# Binder variants against the maturase-specific domain of a Bacteroidales group II intron protein

The most distinctive residue of this site is a tryptophan on a helix of the target, a broad aromatic surface with a phenylalanine, valines and threonines nearby. The target is the group II intron maturase-specific domain-containing protein from Bacteroidales, and the sequence shown may be one domain of it. Maturases help their introns fold and splice. The binder is a 67-residue minibinder. All structures and outcomes here were computed, not measured; whether any design really binds is unknown.

Target sequence: MRVNREKSKISRPDQCHLLGFGFRYKKGGCIPRVSERPKEQLKEKIRAITKRNRGVSIQQVLEELNMVTRGWINYFRIAGCKTFLARLDGWIRIRLRTYIWKQWQFIRTRIKKLKQFDIPEWVALTVAKTRKGAVRIASTTLSTIMTSEYLKGLGFIPMSEYYYVRTSCLMNRRVPNGTHGGVRGRNGK

Starting design: MKKKKKKERRRRLERIREELWAIFFRLLLKLDDDDGDDDGDDIVKIIAKMRSLYRLIKKINAALEKL

Computed backbone of the complex, before any changes:
């Protein structure tokens, strides 16, 4: 890893990059932001984790995904990236629905699984027989029944929600020391 | 709540659910006919309505479970 202190001294804040951060000049000082390269690297990792036909359970995919996305947010939490993460969550949901759909190889499996969404058999038959590709069905019909709540129930942690939690902690970064005595403290062991 | 009145409410909710699924199905057939070459705004509106129908159906299912 290479630190370039000279860029911080010479260039405008939005052109100054350090350890994957850029800076944006505003009233009251510099505001950190995430550089484009870490954003692209995150997308590449997510794409690889959610690649179709990996032959692993959706639970394992979600475990791998959540590890990468939480680690990324923990590192970049001081930077503004709310809009980027919200858009990325939408893209991730489509990839997760696609992955799940591809695991249902046979029409009878699709009907059985669709009925678990309380879909009557006569509707499930039409969905199961679709001629449309997996991405198309995932972004249209499946988005109506494999809801955000459903995916969270499987273990998906939306990046925008985790980011909010982590940045809310930063906004409350002055926590009085006496508060640990008023709440049953954690036994570190 | 009396058993007779509870049974009437159950049947009414079940009829409504059947009607909502029928509407959902007609919209599903519209998605199939479009092939996705079409105006993305129309597809977005169809999906939004189908989501609303599914959510309402889930609420009806929850109400039926309590009866």
């Amino acid at each position: 890893m290479r630190v370039n202190r000279e860029k911080s001294k010479i260039s405008r804040p939005d052109q100054c990059h350090l350890l994957g951060f850029g800076f944006r000049y505003k009233k009251g000082g510099c505001i950190p932001r995430v550089s484009e390269r870490p954003k692209e690297q995150l997308k590449e990792k997510i794409r690889a984790i959610t690649k179709r036909n990996r032959g692993v359970s959706i639970q394992q995919v979600l475990e791998e995904l959540n590890m990468v996305t939480r680690g990324w947010i923990n590192y970049f939490r001081i930077a503004g990236c709310k809009t980027f993460l919200a858009r990325l969550d939408g893209w991730i949901r489509i990839r997760l629905r696609t992955y799940i759909w591809k695991q249902w190889q046979f029409i009878r499996t699709r009907i059985k699984k669709l009925k678990q969404f309380d879909i009557p058999e006569w509707v499930a038959l039409t969905v199961a027989k679709t001629r449309k590709g997996a991405v198309r069905i995932a972004s249209t019909t499946l988005s109506t029944i494999m809801t955000s709540e459903y995916l969270k129930g499987l273990g998906f942690i939306p990046m925008s929600e985790y980011y909010y939690v982590r940045t809310s902690c930063l906004m409350n970064r002055r926590v009085p020391n006496g508060t640990h005595g008023g709440v049953r403290g954690r036994n570190g062991k | 709540m009396k058993k007779k009145k509870k049974k009437e409410r159950r049947r009414r909710l079940e009829r409504i659910r059947e009607e909502l699924w029928a509407i959902f199905f007609r919209l599903l057939l519209k998605l199939d006919d479009d092939d996705g070459d079409d105006d993305g705004d129309d597809i977005v509106k169809i999906i939004a309505k189908m989501r609303s129908l599914y959510r309402l159906i889930k609420k009806i299912n929850a109400a039926l479970e309590k009866l």

In the text, residues numbered up to 67 are the binder's, and those from 117 upward are the target's. The site combines a greasy, aromatic stretch (Phe117, Ile119, Pro120, Trp122, Val123), a run of threonines and a serine (Thr126, Thr140, Thr141, Ser143, Thr144), and charged residues: acidic Asp118 and basic Arg131, Lys132 and Arg136. In the starting model, helix 1 of the binder laid Trp21, Phe24, Phe25 and Leu28 along the greasy stretch, while helix 2 brought Arg51, Tyr54, Lys58 and Asn61 to its polar edges. Each variant below was compared with the best design so far, which at first was the starting design.

## Variants

1. This variant carried W21Y, D37S and K58E. It was predicted to bind far worse, so the best design so far stayed unchanged. Trp21, on helix 1, had covered the target's Asp118, Ile119, Pro120, Trp122 and Val123; Lys58, on helix 2, had formed a salt bridge with Asp118; Asp37, in the loop, had no steady contact. The variant's placement was too uncertain to read new contacts. Putting a glutamate opposite an aspartate probably hurt through like charge, but the three replacements cannot be separated.

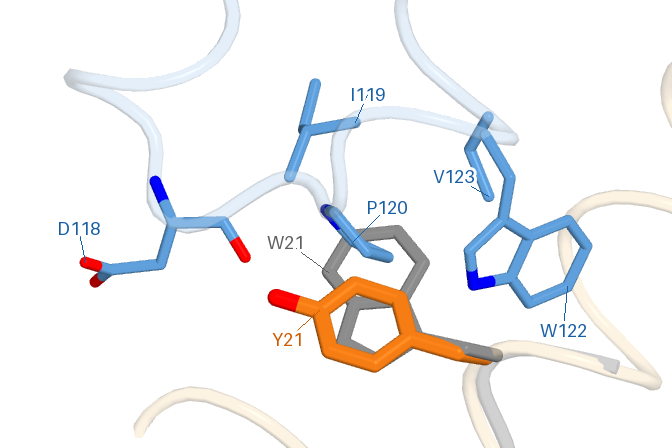
W21Y laid onto the earlier design's pose, with the old side chain gray, the new one orange and the target's Asp118, Ile119, Pro120, Trp122 and Val123 blue. Dashes in these pictures mark polar contacts in a single prediction; a bond that most other predictions lack is treated as absent in the text.

2. This variant carried A22P, F25R and M50W. The modelled interaction got much weaker, and none of the three was kept. On helix 1, Phe25 had lain against the target's Trp122, Val123 and Thr126, while Ala22 only skimmed Trp122. Met50, on helix 2, had rested on Thr144. No dependable pose emerged for the variant. Proline commonly disrupts helices, which may have contributed, though blame cannot be apportioned among the three.

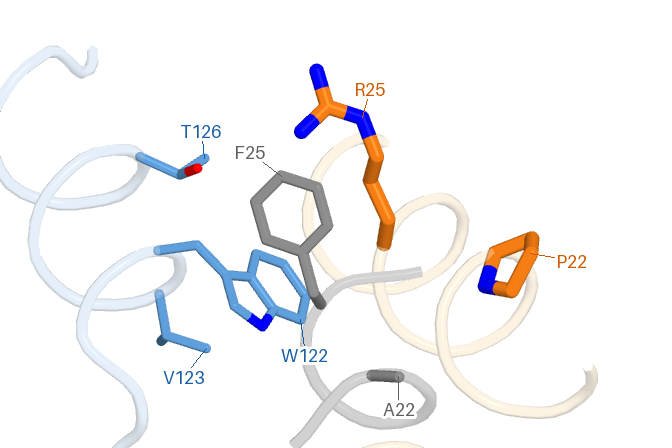
F25R and A22P, shown with the target's Trp122, Val123 and Thr126.

3. This variant carried K45R, K49R and Y54F. The predicted effect was negative, and the best design so far was retained. Lys45 and Lys49, on helix 2, had no steady target contact, and neither did the arginines. Tyr54, on the same helix, had hydrogen-bonded to the backbone of the target's Phe117 and touched Phe117, Ile145 and Thr147; Phe54 kept only Ile145. Hydrogen bonds from Arg51 to the Ser143 backbone and from Asn61 to Asp118 also vanished. Phenylalanine lacks tyrosine's hydroxyl, a likely part of the loss.

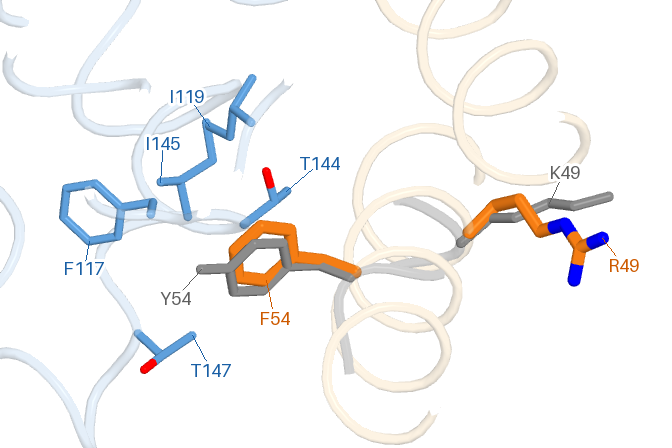
Y54F and K49R near the target's Phe117, Ile119, Thr144, Ile145 and Thr147.

4. This variant carried D32W, R51H and K58L. It was predicted to destabilize the complex strongly, and all three were dropped. At the end of helix 1, Trp32 gained contact with the target's Val127, Thr130, Lys132 and Ile137, and the position's backbone hydrogen bond to Lys132 survived. On helix 2, however, His51 lost the hydrogen bonds to Ser143 and kept only Thr144, while Leu58 lost the salt bridge and merely grazed Asp118. The lost polar contacts may have outweighed the new greasy surface, but the trial does not isolate any one replacement.

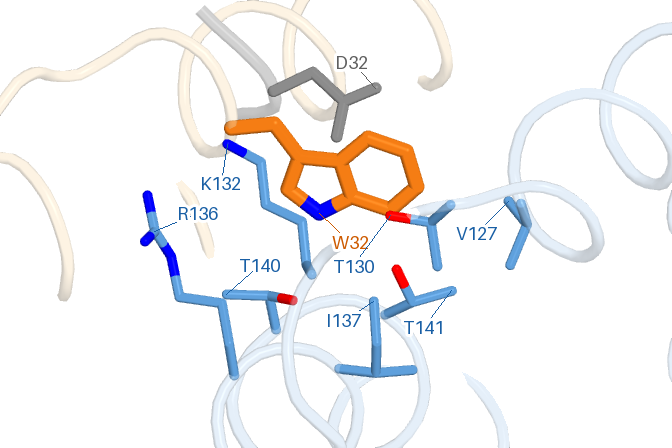
D32W and the surrounding target residues Val127, Thr130, Lys132, Arg136, Ile137, Thr140 and Thr141.

5. This variant carried F25H alone. It was predicted to bind better and became the best design so far, so His25 was carried forward. The position sits on helix 1, facing the target's Trp122, Val123 and Thr126. Histidine held all three contacts and added a hydrogen bond to Thr126. The gain came despite losses elsewhere: Trp21 no longer touched Trp122, and Arg51 lost its bond to the Ser143 backbone and its contact with Thr144. A plausible reason is that histidine is aromatic, like phenylalanine, but also polar enough to suit a threonine.

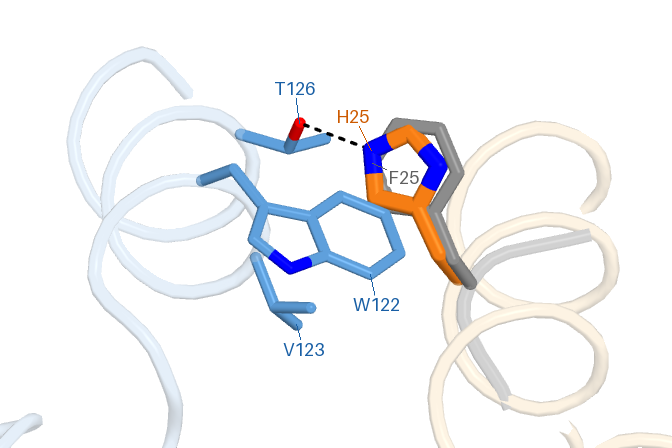
F25H beside the target's Trp122, Val123 and Thr126.

6. This variant carried Y54W alone. Binding was predicted to diminish sharply, and Tyr54 stayed. On helix 2, the tyrosine had hydrogen-bonded to the backbone of the target's Phe117 and lain against Ile145. The model gave no trustworthy position for the tryptophan, so the contacts do not explain the result. Tryptophan's greater bulk is one possible cause.

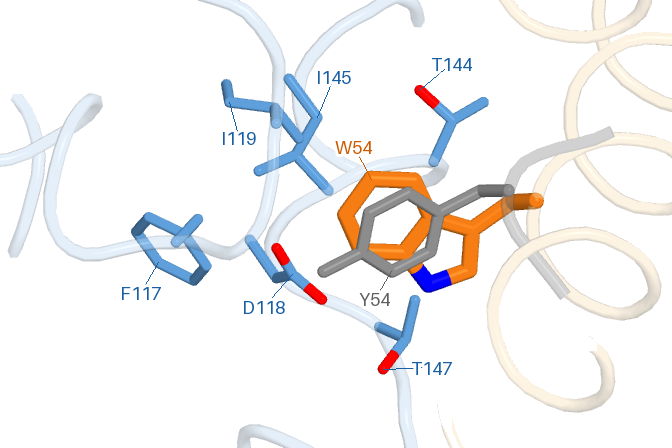
Y54W with the target's Phe117, Asp118, Ile119, Thr144, Ile145 and Thr147.

7. This variant carried F24L alone. The modelled interaction became far weaker, and Phe24 was retained. This helix 1 residue had rested on the target's Val123. With leucine, the prediction did not settle on a reliable arrangement. Since this was the only change, the loss belongs to it. Leucine is smaller and not aromatic, so it probably fills the space near the valine less well.

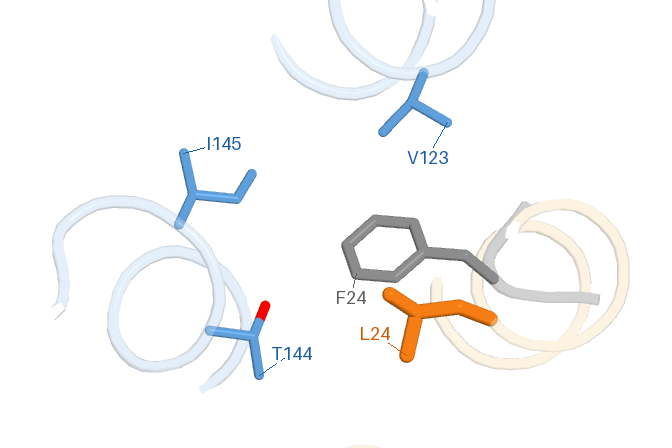
F24L near the target's Val123, Thr144 and Ile145.

8. This variant carried W21F, D34L and M50Q. It was predicted to bind much worse, and the best design so far did not change. Trp21 had covered the target's Ile119, Pro120 and Val123; Asp34, in the loop, had formed a salt bridge with Arg136; Met50 had rested on Thr144. The variant's binding pose could not be trusted. Leucine cannot replace the charge of Asp34, which is a likely cost, but the share of each replacement is unknown.

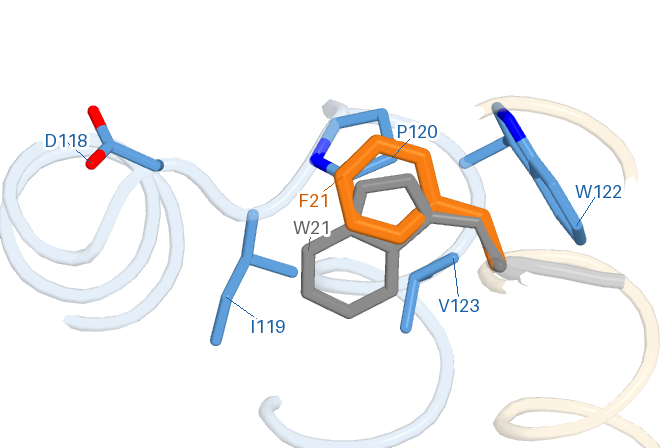
W21F laid onto the earlier design's pose, with the target's Asp118, Ile119, Pro120, Trp122 and Val123.

9. This variant carried W21F, D32Q and R51K. A large negative effect was predicted, and none of the replacements was adopted. Before the change, Trp21 had lain on the target's Ile119, Pro120 and Val123, Asp32 had only brushed Thr130 and Lys132, and Arg51 had hydrogen-bonded to Ser143. Once more the new contacts could not be read with confidence. Phenylalanine covers less surface than tryptophan, which may have mattered, but the other two changes confound it.

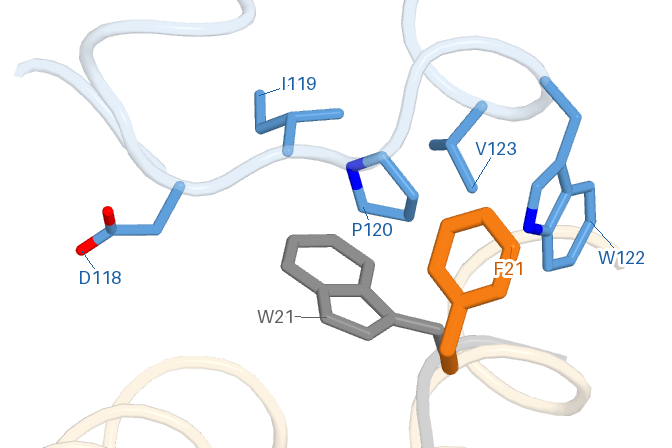
W21F laid onto the earlier design's pose, facing the target's Asp118, Ile119, Pro120, Trp122 and Val123.

10. This variant carried W21L alone. It was predicted to destabilize the complex by a wide margin, and Trp21 stayed. The tryptophan had spanned the target's Ile119, Pro120 and Val123; the leucine variant had no well-defined placement. Here the loss can be assigned to position 21. Leucine is greasy but much smaller than tryptophan and has no ring, so it probably leaves part of this surface uncovered.

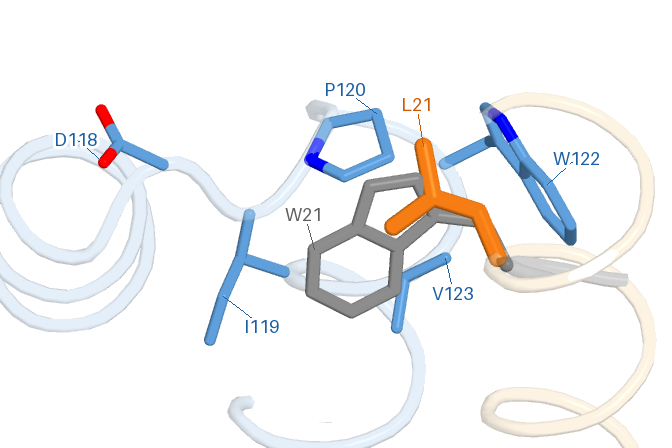
W21L laid onto the earlier design's pose, with the target's Asp118, Ile119, Pro120, Trp122 and Val123.

11. This variant carried L29M, R51H and K58A. It was predicted to bind worse, and the best design so far was kept. Position 29, on helix 1, made only marginal contact with the target's Thr126 before and after. His51 exchanged the hydrogen bond to Ser143 for contact with Thr144, and Ala58 lost the salt bridge with Asp118. Alanine has no charge to offer the aspartate, a probable contributor, though the effect of R51H is not separated from it.

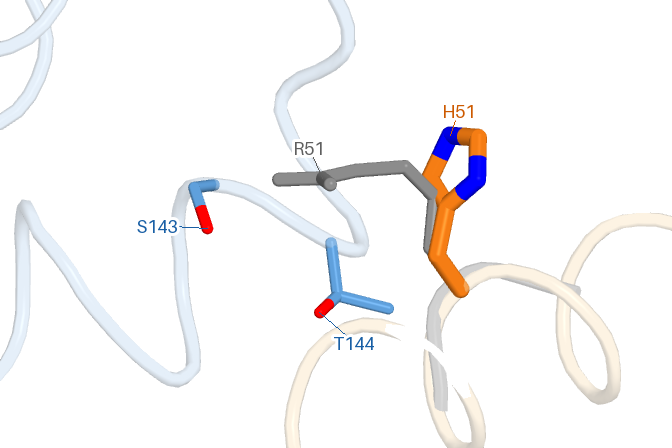
R51H with the target's Ser143 and Thr144.

12. This variant carried D32Q, I47V and M50Q. It was predicted to boost binding and became the best design so far, with all three replacements carried forward. Gln32 formed a hydrogen bond to the backbone of the target's Thr126 and lay against Thr126 and Thr130, where Asp32 had only brushed Thr130 and Lys132. On helix 2, Val47 kept the contact with Thr140, while Gln50 touched Thr141 and Thr144 only lightly. Nearby, Leu31 reached Thr140 and made a backbone hydrogen bond to Arg136, and Asp33 made one to Lys132. Glutamine's longer, uncharged polar side chain probably suits the threonines, but the gain belongs to the set.

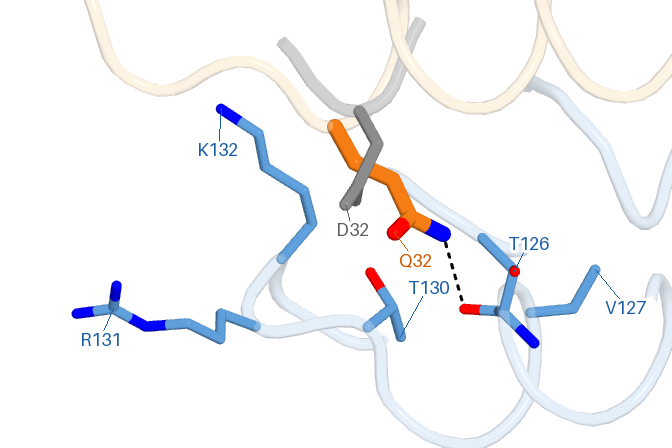
D32Q near the target's Thr126, Val127, Thr130, Arg131 and Lys132.

13. This variant carried Y54W alone, now on the updated design. The predicted binding was about the same, so Tyr54 remained. Tyrosine had hydrogen-bonded to the Phe117 backbone of the target and touched Thr144 and Ile145. Tryptophan kept those two contacts and added Ile119, but lost the hydrogen bond. Lys58 bonded to the Phe117 backbone instead, giving up its salt bridge with Asp118. Gains and losses may roughly cancel; why the same replacement fared so differently in the earlier design is not explained by the contacts.

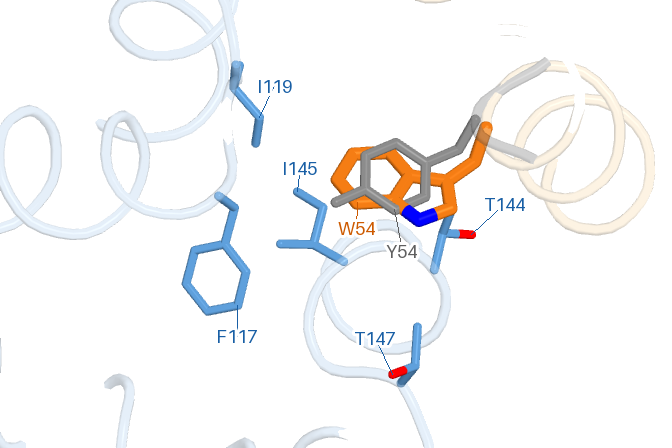
Y54W on the updated design, with the target's Phe117, Ile119, Thr144, Ile145 and Thr147.

14. This variant carried Q50D alone. The modelled interaction got weaker, and Gln50 stayed. This helix 2 residue had lightly touched the target's Thr141 and Thr144; aspartate kept only a faint contact with Thr144. Asp33 also lost its backbone hydrogen bond to Lys132, and Tyr54 its contact with Thr144. Aspartate is shorter than glutamine and charged, so it probably serves these neutral threonines less well.

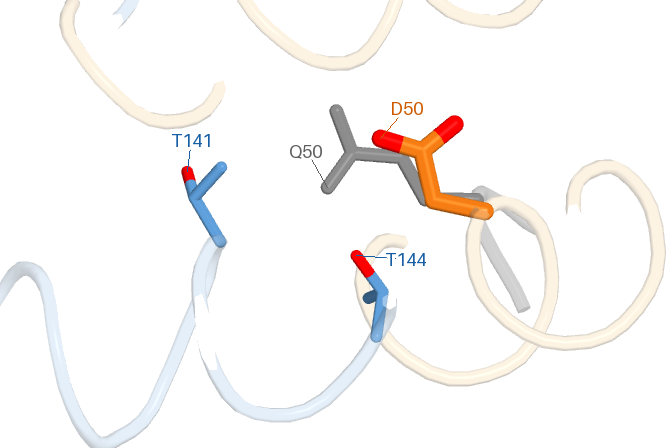
Q50D beside the target's Thr141 and Thr144.

15. This variant carried G36D alone. No real change in binding was predicted, and Gly36 was kept. The position lies in the loop between the helices, and neither glycine nor aspartate had a steady contact with the target. That absence of contact fits the neutral result.

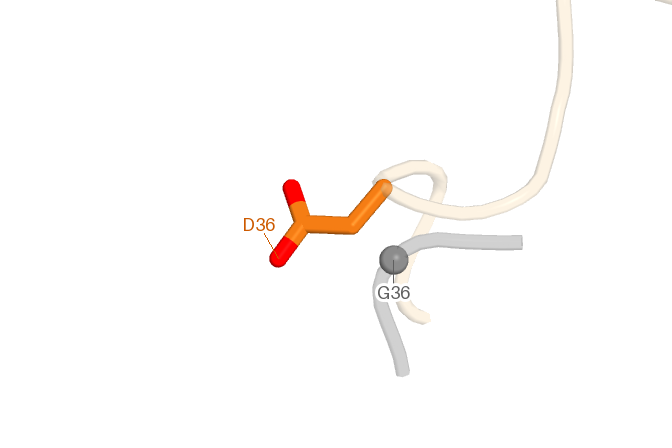
G36D in the binder's loop, where no target residue is close enough to be drawn.

16. This variant carried R51K alone. The prediction put it level with the best design so far, and Arg51 was retained. Arginine had hydrogen-bonded to the target's Ser143 and lain against Thr144; lysine lost that bond but rested on both residues. Both side chains are long and positively charged, which may be why the exchange was tolerated.

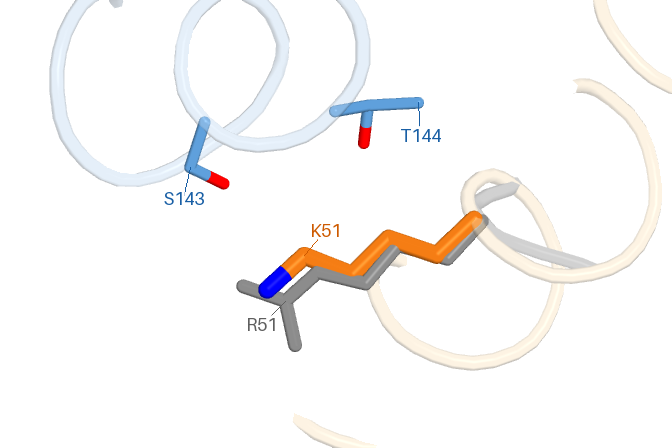
R51K with the target's Ser143 and Thr144.

## Final design

The best design overall was the one reached with F25H followed by D32Q, I47V and M50Q. It was predicted to bind better than the starting design, with a confident modelled interface.

Final design: MKKKKKKERRRRLERIREELWAIFHRLLLKLQDDDGDDDGDDIVKIVAKQRSLYRLIKKINAALEKL

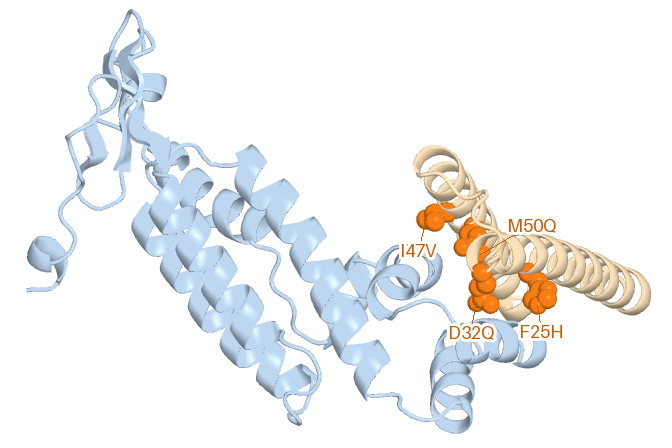
The whole final complex, with the target pale blue, the binder pale orange and the side chains that differ from the start, at positions 25, 32, 47 and 50, as orange spheres.

## What this target wants from a binder

The predictions favor a large aromatic anchor on helix 1. Trp21 covers the target's Ile119, Pro120 and Val123, and leucine there was costly by itself; tyrosine and phenylalanine appeared only in losing combinations. Phe24, against Val123, should also stay aromatic rather than become leucine. At position 25, a ring that can also hydrogen-bond is favored: histidine meets Trp122, Val123 and Thr126.

Around the threonines, the predictions favor neutral polar groups. Glutamine at 32 looks promising beside Thr126 and Thr130, although it was part of both a losing and a winning set. At 50, glutamine is preferred to aspartate. Valine at 47 is compatible with Thr140, but its own effect is unknown.

On helix 2, a long, positive side chain at 51 suits Ser143 and Thr144, with arginine and lysine predicted to be equivalent in the final design. Tyrosine at 54 is the safer choice, because tryptophan's effect depended on the rest of the design. A lysine at 58 can pair with Asp118; glutamate, leucine and alanine all came in losing combinations, so its importance is likely but not isolated. Acidic loop residues are well placed for the basic patch: in the final model Asp34 pairs with Arg131 and Asp38 with Arg136.

The predictions advise against shrinking the aromatic anchors and, more tentatively, against removing the charge facing Asp118 or placing proline within helix 1. Loop position 36, which does not touch the target, offers little to gain.